# Side chains for a minibinder against glutaredoxin-2

On mitochondrial glutaredoxin-2 from Neoptera, the surface this binder covers has a nonpolar patch of proline, phenylalanine and methionine. Nearby, a glycine-containing turn leads into a helix bearing threonine and charged side chains.

Target sequence: MPTTKEEVNQLIASHSIVIFSKTSCPFCKMAKQVFHNLQKEYTAIELNERNDGDEIQSILGEMTGARTVPRVFVNGVCLGGGTDVKKLYETGELQKMF

The starting design is a helical minibinder of 81 residues: FDEYWNWIKRNLSPRQLDIVYEAMRFMEENGDDNEESRREYERHIRRLLRRRGVRGREFRRLLRILRRLRRVYFYHFYYNP

The predicted pose of the binder on its target:
Amino acid sequence: MPTTKEEVNQLIASHSIVIFSKTSCPFCKMAKQVFHNLQKEYTAIELNERNDGDEIQSILGEMTGARTVPRVFVNGVCLGGGTDVKKLYETGELQKMF
Amino acid sequence: FDEYWNWIKRNLSPRQLDIVYEAMRFMEENGDDNEESRREYERHIRRLLRRRGVRGREFRRLLRILRRLRRVYFYHFYYNP
């Protein structure tokens, strides 16, 4: 079945922390490390391991204004990429979302 | 990476830290760990520093810091999964 915006929305809504990711991506690893440091379980959607990865990336670009990985969602809210997550962590703002 | 990041926070002003975050965002949005990406990053960080009015010794110092940032970042996350 073709991937839809609704299916991407369901992935985002089904988990408290969702990282759209690619397995070798350094910024994706940075984002994951932040949540690991907070001892928070996250769900990684590895786009390079899915047949519909490009479609998901395109939908995320349309939804958020950026199609690059990582795209990070906490409780359905887009936080941006790995740099954004790192900045929120370093300022203490990310910690407030839990 | 965490040691280098802690040094950056201790040794740079908030204004300089904004420059560092902008450089990181450029790395994230526009590049991989390859020579073409490294050259694009080099052009970008020089342009960024000039736009922000950074000159002289501060320009050279921040340029060195931003170059090392990229090297440490990709080494840490690319080769240390």

All structures here are computed rather than measured, and each verdict on binding is a prediction drawn from the modelled interface. Each step makes one substitution in the parent sequence, the best design so far, and is judged against it.

## Step 1: F74M

Phe74, on the binder's fourth helix, rests against target Pro26. What happens when a flexible methionine replaces the ring?

Result: Predicted binding is about the same, and the parent sequence stays. Met74 makes no lasting target contact, which suggests that this position's contact with Pro26 is dispensable.

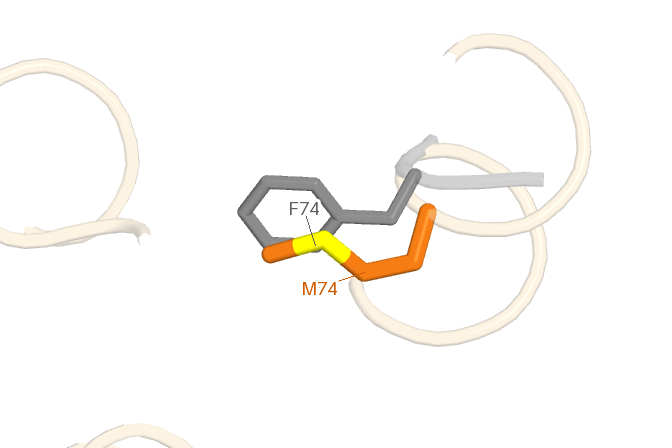
F74M, with the old binder laid onto the new pose: the old side chain is gray and the new one orange, while target residues, blue in these close-ups, are too distant to appear. The close-ups each come from a single predicted structure, whose polar contacts are dashed; the text goes by what most predictions agree on, which may be fewer bonds.

## Step 2: W5H

Trp5, on the binder's first helix, lies against target Lys86 and Glu90 and hydrogen-bonds to the latter. How does the smaller histidine ring compare?

Result: The substitution is expected neither to help nor to hurt, and is not kept. His5 touches the same residues without the hydrogen bond, so that bond seems to add little.

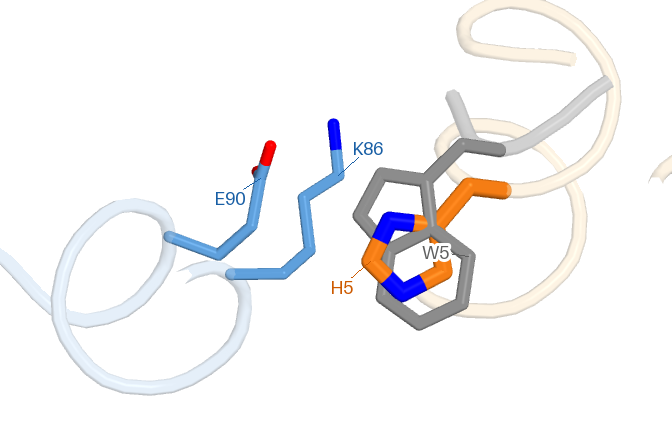
W5H beside target Lys86 and Glu90.

## Step 3: M24H

Met24, on the binder's second helix, meets target Met30. What does histidine do here?

Result: Predicted binding is far weaker. The variant cannot be placed reliably on the target, so its contacts are unknown. A rigid, polar ring may be a poor match for the nonpolar patch.

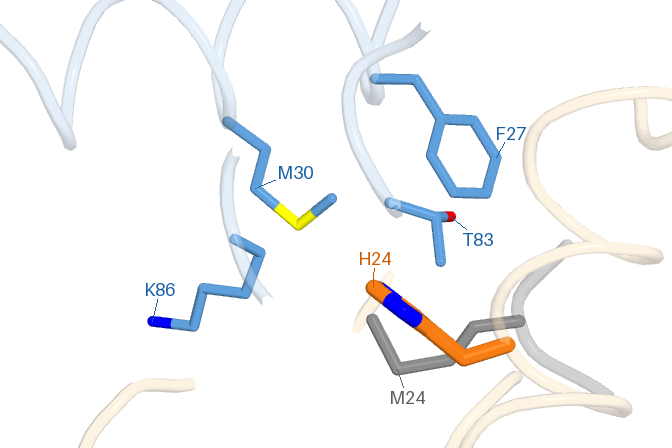
M24H laid onto the parent's pose, with target Phe27, Met30, Thr83 and Lys86.

## Step 4: E28M

Glu28, on the same binder helix, touches target Phe27, Gly81 and Gly82, and hydrogen-bonds to the backbone of Gly82 and Thr83 and to the Thr83 side chain. What if it becomes methionine?

Result: This is predicted to impair binding severely, leaving no dependable pose. A carboxylate suits the exposed backbone NH groups at the start of a helix, and methionine probably cannot replace that anchorage.

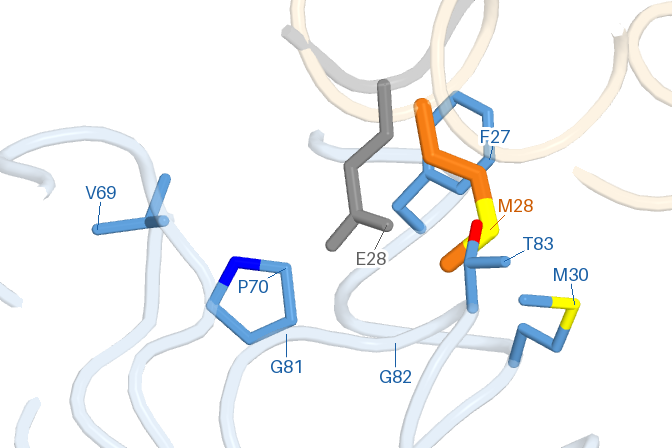
E28M laid onto the parent's pose, with target residues including Phe27, Gly81, Gly82 and Thr83.

## Step 5: R25N

Arg25, also on the binder's second helix, forms a salt bridge with target Asp84. How does a neutral asparagine fare?

Result: The substitution is expected to hurt greatly, and the binder's placement becomes uncertain. Asparagine has neither arginine's charge nor its reach, so loss of the bridge is the likely cause.

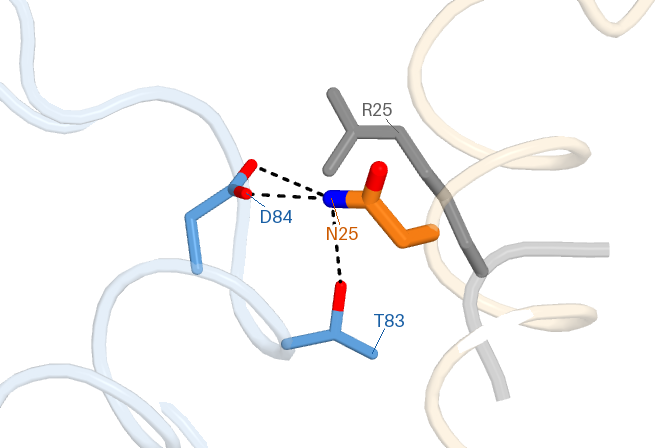
R25N with target Thr83 and Asp84.

## Step 6: E28Y

Return to binder Glu28 and its hydrogen bonds to target Gly82 and Thr83. What does tyrosine, with a ring and a hydroxyl, offer here?

Result: Predicted binding is much weaker, with no trustworthy arrangement of the complex. Tyrosine and methionine both lack the carboxylate, which suggests that this site depends on its charge and geometry.

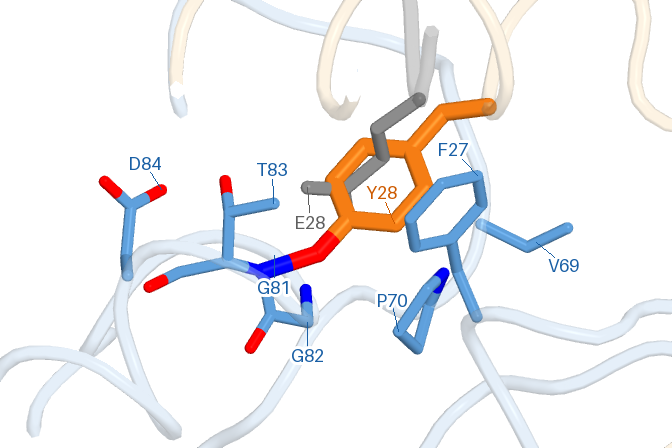
E28Y among target residues including Phe27, Pro70, Gly82 and Thr83.

## Step 7: Y21H

Tyr21, on the binder's second helix, leans against target Lys87. What follows from swapping its ring for histidine's?

Result: The swap is predicted to impair binding. His21 only grazes target Glu90, and binder Glu28 loses its packing against target Gly82. The smaller ring probably covers the lysine's hydrocarbon stem less well.

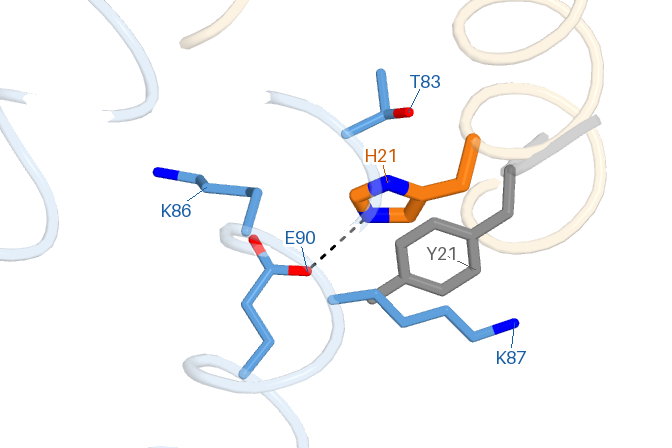
Y21H with target Thr83, Lys86, Lys87 and Glu90.

## Step 8: G31D

Gly31 sits in a binder loop and has no persistent contact with the target. Does an aspartate there matter?

Result: Predicted binding is stronger, and G31D joins the parent sequence. Asp31 makes no lasting contact either. Elsewhere, binder Phe1 gains contact with target Met30, while binder Glu28 loses packing against target Gly82 and binder Tyr73 loses its hydrogen bonds to the target backbone. These shifts do not readily explain the gain; replacing glycine may restrain the loop.

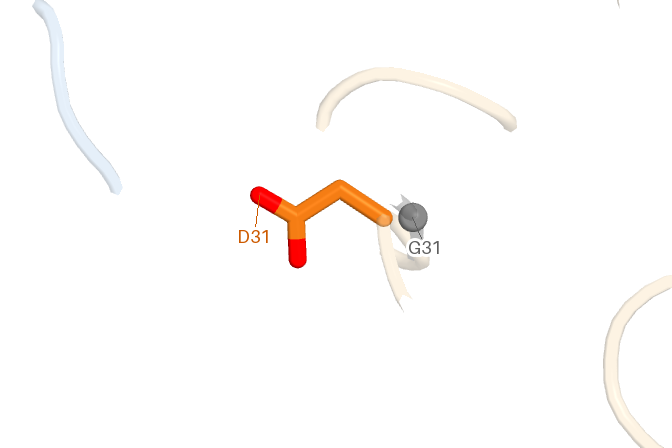
G31D, with no target residue near enough to draw.

## Step 9: E40R

Glu40, on the binder's third helix, does not engage the target. What does reversing its charge do?

Result: Predicted binding is essentially unchanged, so Glu40 stays. Arg40 is also out of contact, presumably too distant for its charge to count.

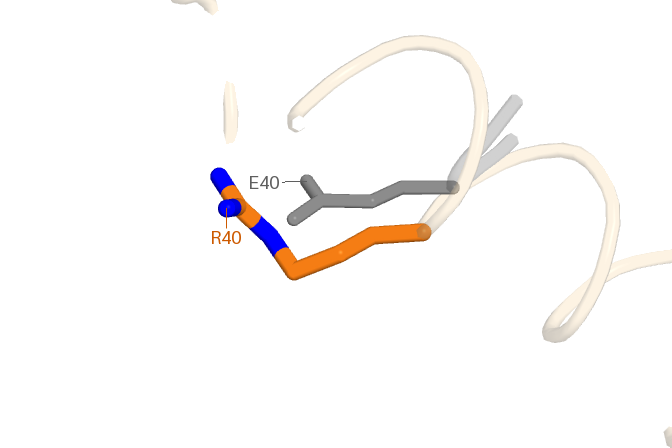
E40R, with no target residue in drawing range.

## Step 10: L17M

Leu17 lies on the binder's second helix without a regular target partner. Does methionine make a difference?

Result: No real change in binding is predicted, and leucine is retained. Met17 finds no partner either, and binder Phe1 loses contact with target Met30, apparently at little cost.

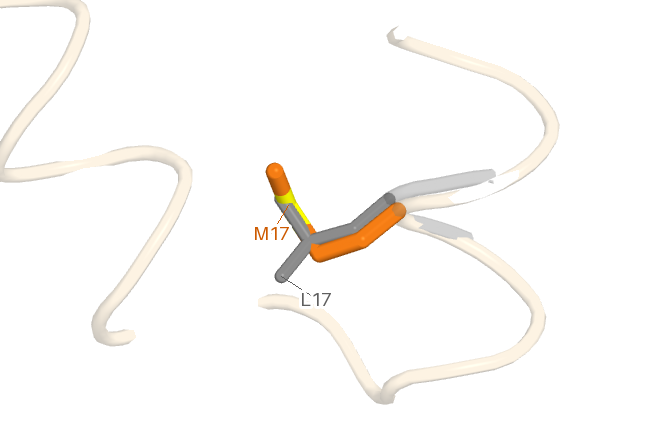
L17M, with no target residue close enough to show.

## Step 11: D18R

In the parent sequence, Asp18 on the binder's second helix forms a salt bridge with target Lys87. What happens with arginine?

Result: The reversal is expected to hurt. Arg18 holds no target contact, binder Tyr21 trades its packing against target Lys87 for a hydrogen bond to target Glu90, and binder Lys9 comes near the like-charged target Lys86. Losing the bridge plausibly unsettles this charged region.

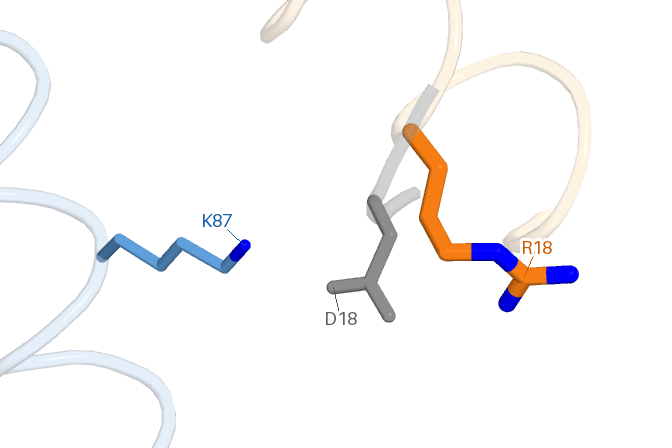
D18R with target Lys87.

## Step 12: D2Y

Asp2, on the binder's first helix, has no sustained target contact. What does a large aromatic side chain bring?

Result: Predicted binding is weaker. Tyr2 just brushes target Gln33, and binder Phe1 leaves target Met30. That same loss is harmless with L17M, so the contacts give no clear explanation.

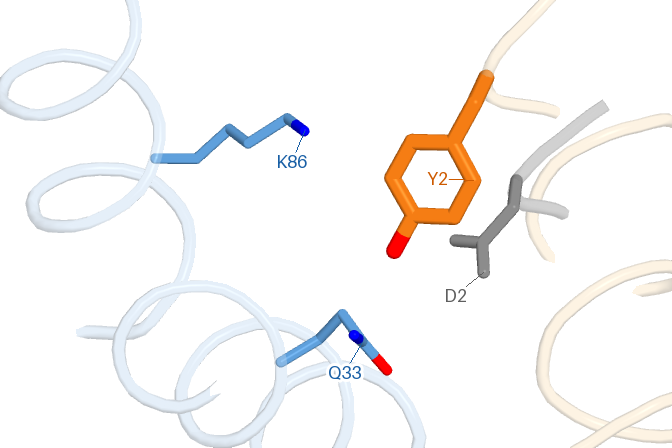
D2Y with target Gln33 and Lys86.

## Step 13: Y21Q

Binder Tyr21 now rests against target Thr83 as well as Lys87. How does a flexible, polar glutamine compare?

Result: It is predicted to impair binding sharply. Gln21 scarcely reaches target Glu90, and binder Lys9 loses its packing and salt bridge there. Binder Glu29 also approaches the like-charged target Asp84. The broad tyrosine ring may help seat the surrounding interface.

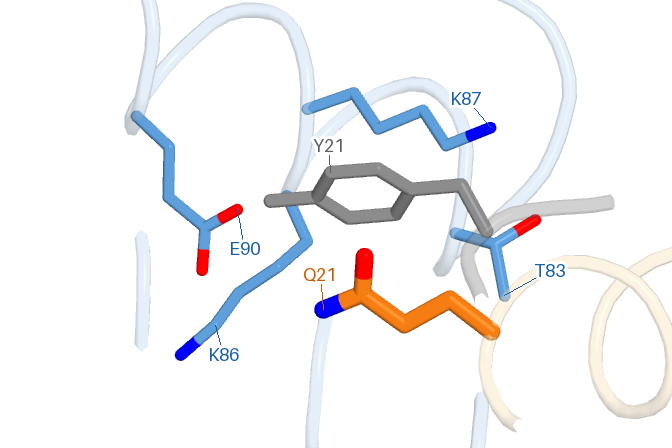
Y21Q with target Thr83, Lys86, Lys87 and Glu90.

## Step 14: W5Q

In the current parent sequence, binder Trp5 lies against target Lys86. What if glutamine takes its place?

Result: Predicted binding holds about level, and Trp5 stays. Gln5 makes only glancing contact with target Met30, while binder Phe1 moves from that residue to target Phe27. Together with W5H, this suggests that the large ring is optional.

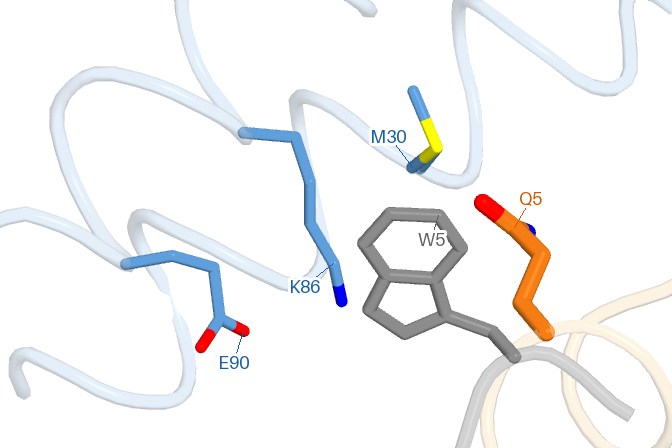
W5Q with target Met30, Lys86 and Glu90.

## Step 15: F1L

Phe1, at the binder's amino terminus, touches target Met30. How does leucine, nonpolar but smaller, do?

Result: The substitution is expected to have little effect and is not carried forward. Leu1 has no stable target contact, so this probably mobile chain end seems to contribute little.

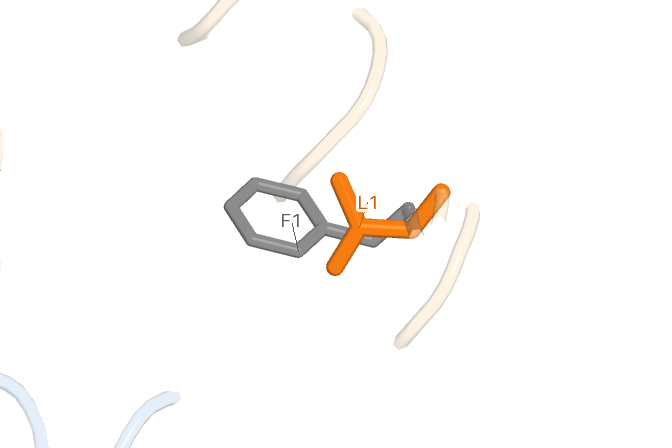
F1L, with the old binder laid onto the new pose and no target residue near enough to draw.

## Step 16: Y21E

Consider binder Tyr21 again, against target Thr83 and Lys87. What does a negatively charged glutamate do beside that lysine?

Result: Predicted binding is far weaker. Glu21 ends up near target Glu90, a like charge, and binder Trp5 and Lys9 lose their packing against the target. Repulsion may contribute, but histidine and glutamine are also expected to hurt, so lost tyrosine packing is the likelier common cause.

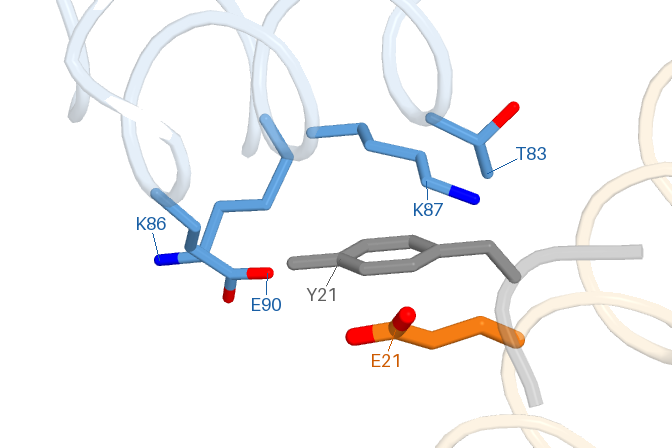
Y21E with target Thr83, Lys86, Lys87 and Glu90.

## Step 17: Y73I

Tyr73, on the binder's fourth helix, contacts target Pro26 and Phe27. What happens when a branched isoleucine replaces it?

Result: This is predicted to improve binding greatly, and Y73I enters the parent sequence. Ile73 sits against target Phe27 and Met30. Binder Phe77 gains a backbone hydrogen bond to target Lys29 and binder Phe1 meets target Lys86, although binder Arg25 nears the like-charged target Lys87. A compact hydrocarbon side chain probably lets the helix fit the nonpolar patch more closely.

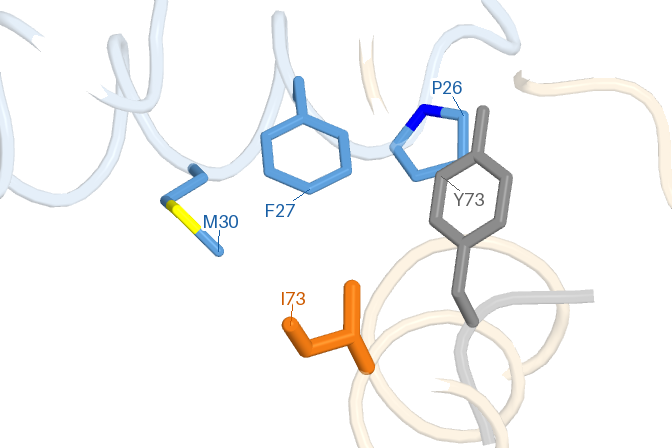
Y73I with target Pro26, Phe27 and Met30.

## Step 18: M24Y

Binder Met24 now nestles among target Phe27, Met30 and Thr83. How does the larger tyrosine fare in that space?

Result: The substitution is expected to hurt badly. Tyr24 keeps those partners and adds target Lys86, yet binder Tyr21 loses contact with target Thr83. Taken with M24H, this suggests that the site prefers a flexible, nonpolar chain to a rigid ring bearing polar atoms, even when the ring touches more of the target.

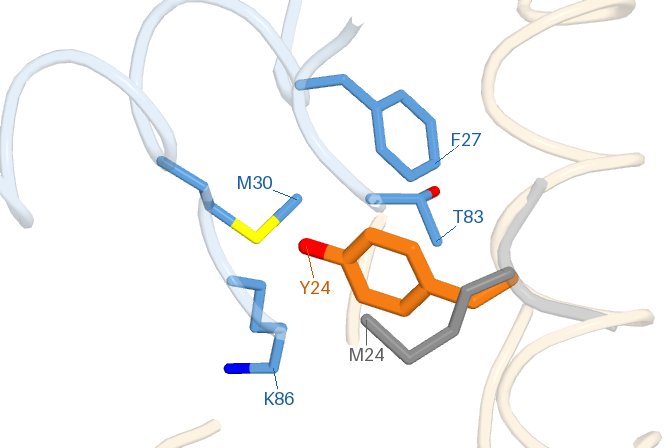
M24Y with target Phe27, Met30, Thr83 and Lys86.

## What this target wants from a binder

The best design overall is G31D/Y73I, with predicted binding far stronger than that of the start.

Its sequence: FDEYWNWIKRNLSPRQLDIVYEAMRFMEENDDDNEESRREYERHIRRLLRRRGVRGREFRRLLRILRRLRRVIFYHFYYNP

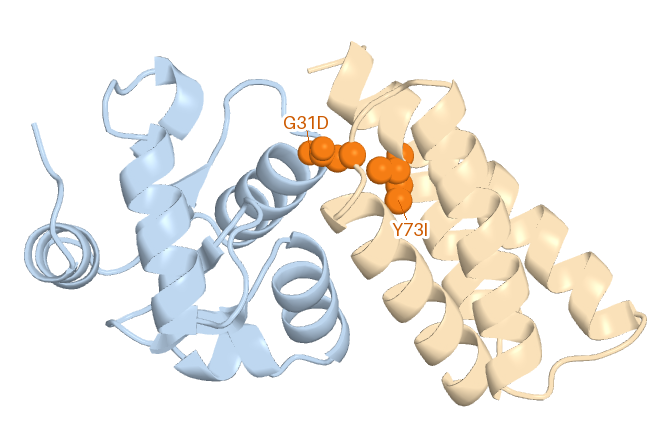
The whole G31D/Y73I complex, with the target pale blue, the binder pale orange and the side chains that differ from the start as orange spheres.

The predictions favor an interface built around the binder's second helix. Its Glu28 offers a carboxylate to target Gly82 and Thr83, and its Arg25 and Asp18 pair with target Asp84 and Lys87, respectively. The same helix supplies a broad ring, Tyr21, against target Thr83 and Lys87, and a pliable nonpolar chain, Met24, against target Phe27 and Met30.

On the binder's fourth helix, they favor compact, nonpolar isoleucine over tyrosine at position 73. Binder Phe77 and Tyr78 cover target Pro26, though neither is tested by substitution. In the binder loop, aspartate is preferred to glycine at 31, for uncertain reasons. Binder positions 1, 5, 17, 40 and 74 tolerate the substitutions tried.

The changes to avoid in the binder, by these predictions, are removing the charge at 25 or 28, reversing it at 18, placing histidine or tyrosine at 24, putting smaller polar residues at 21, and introducing tyrosine at 2.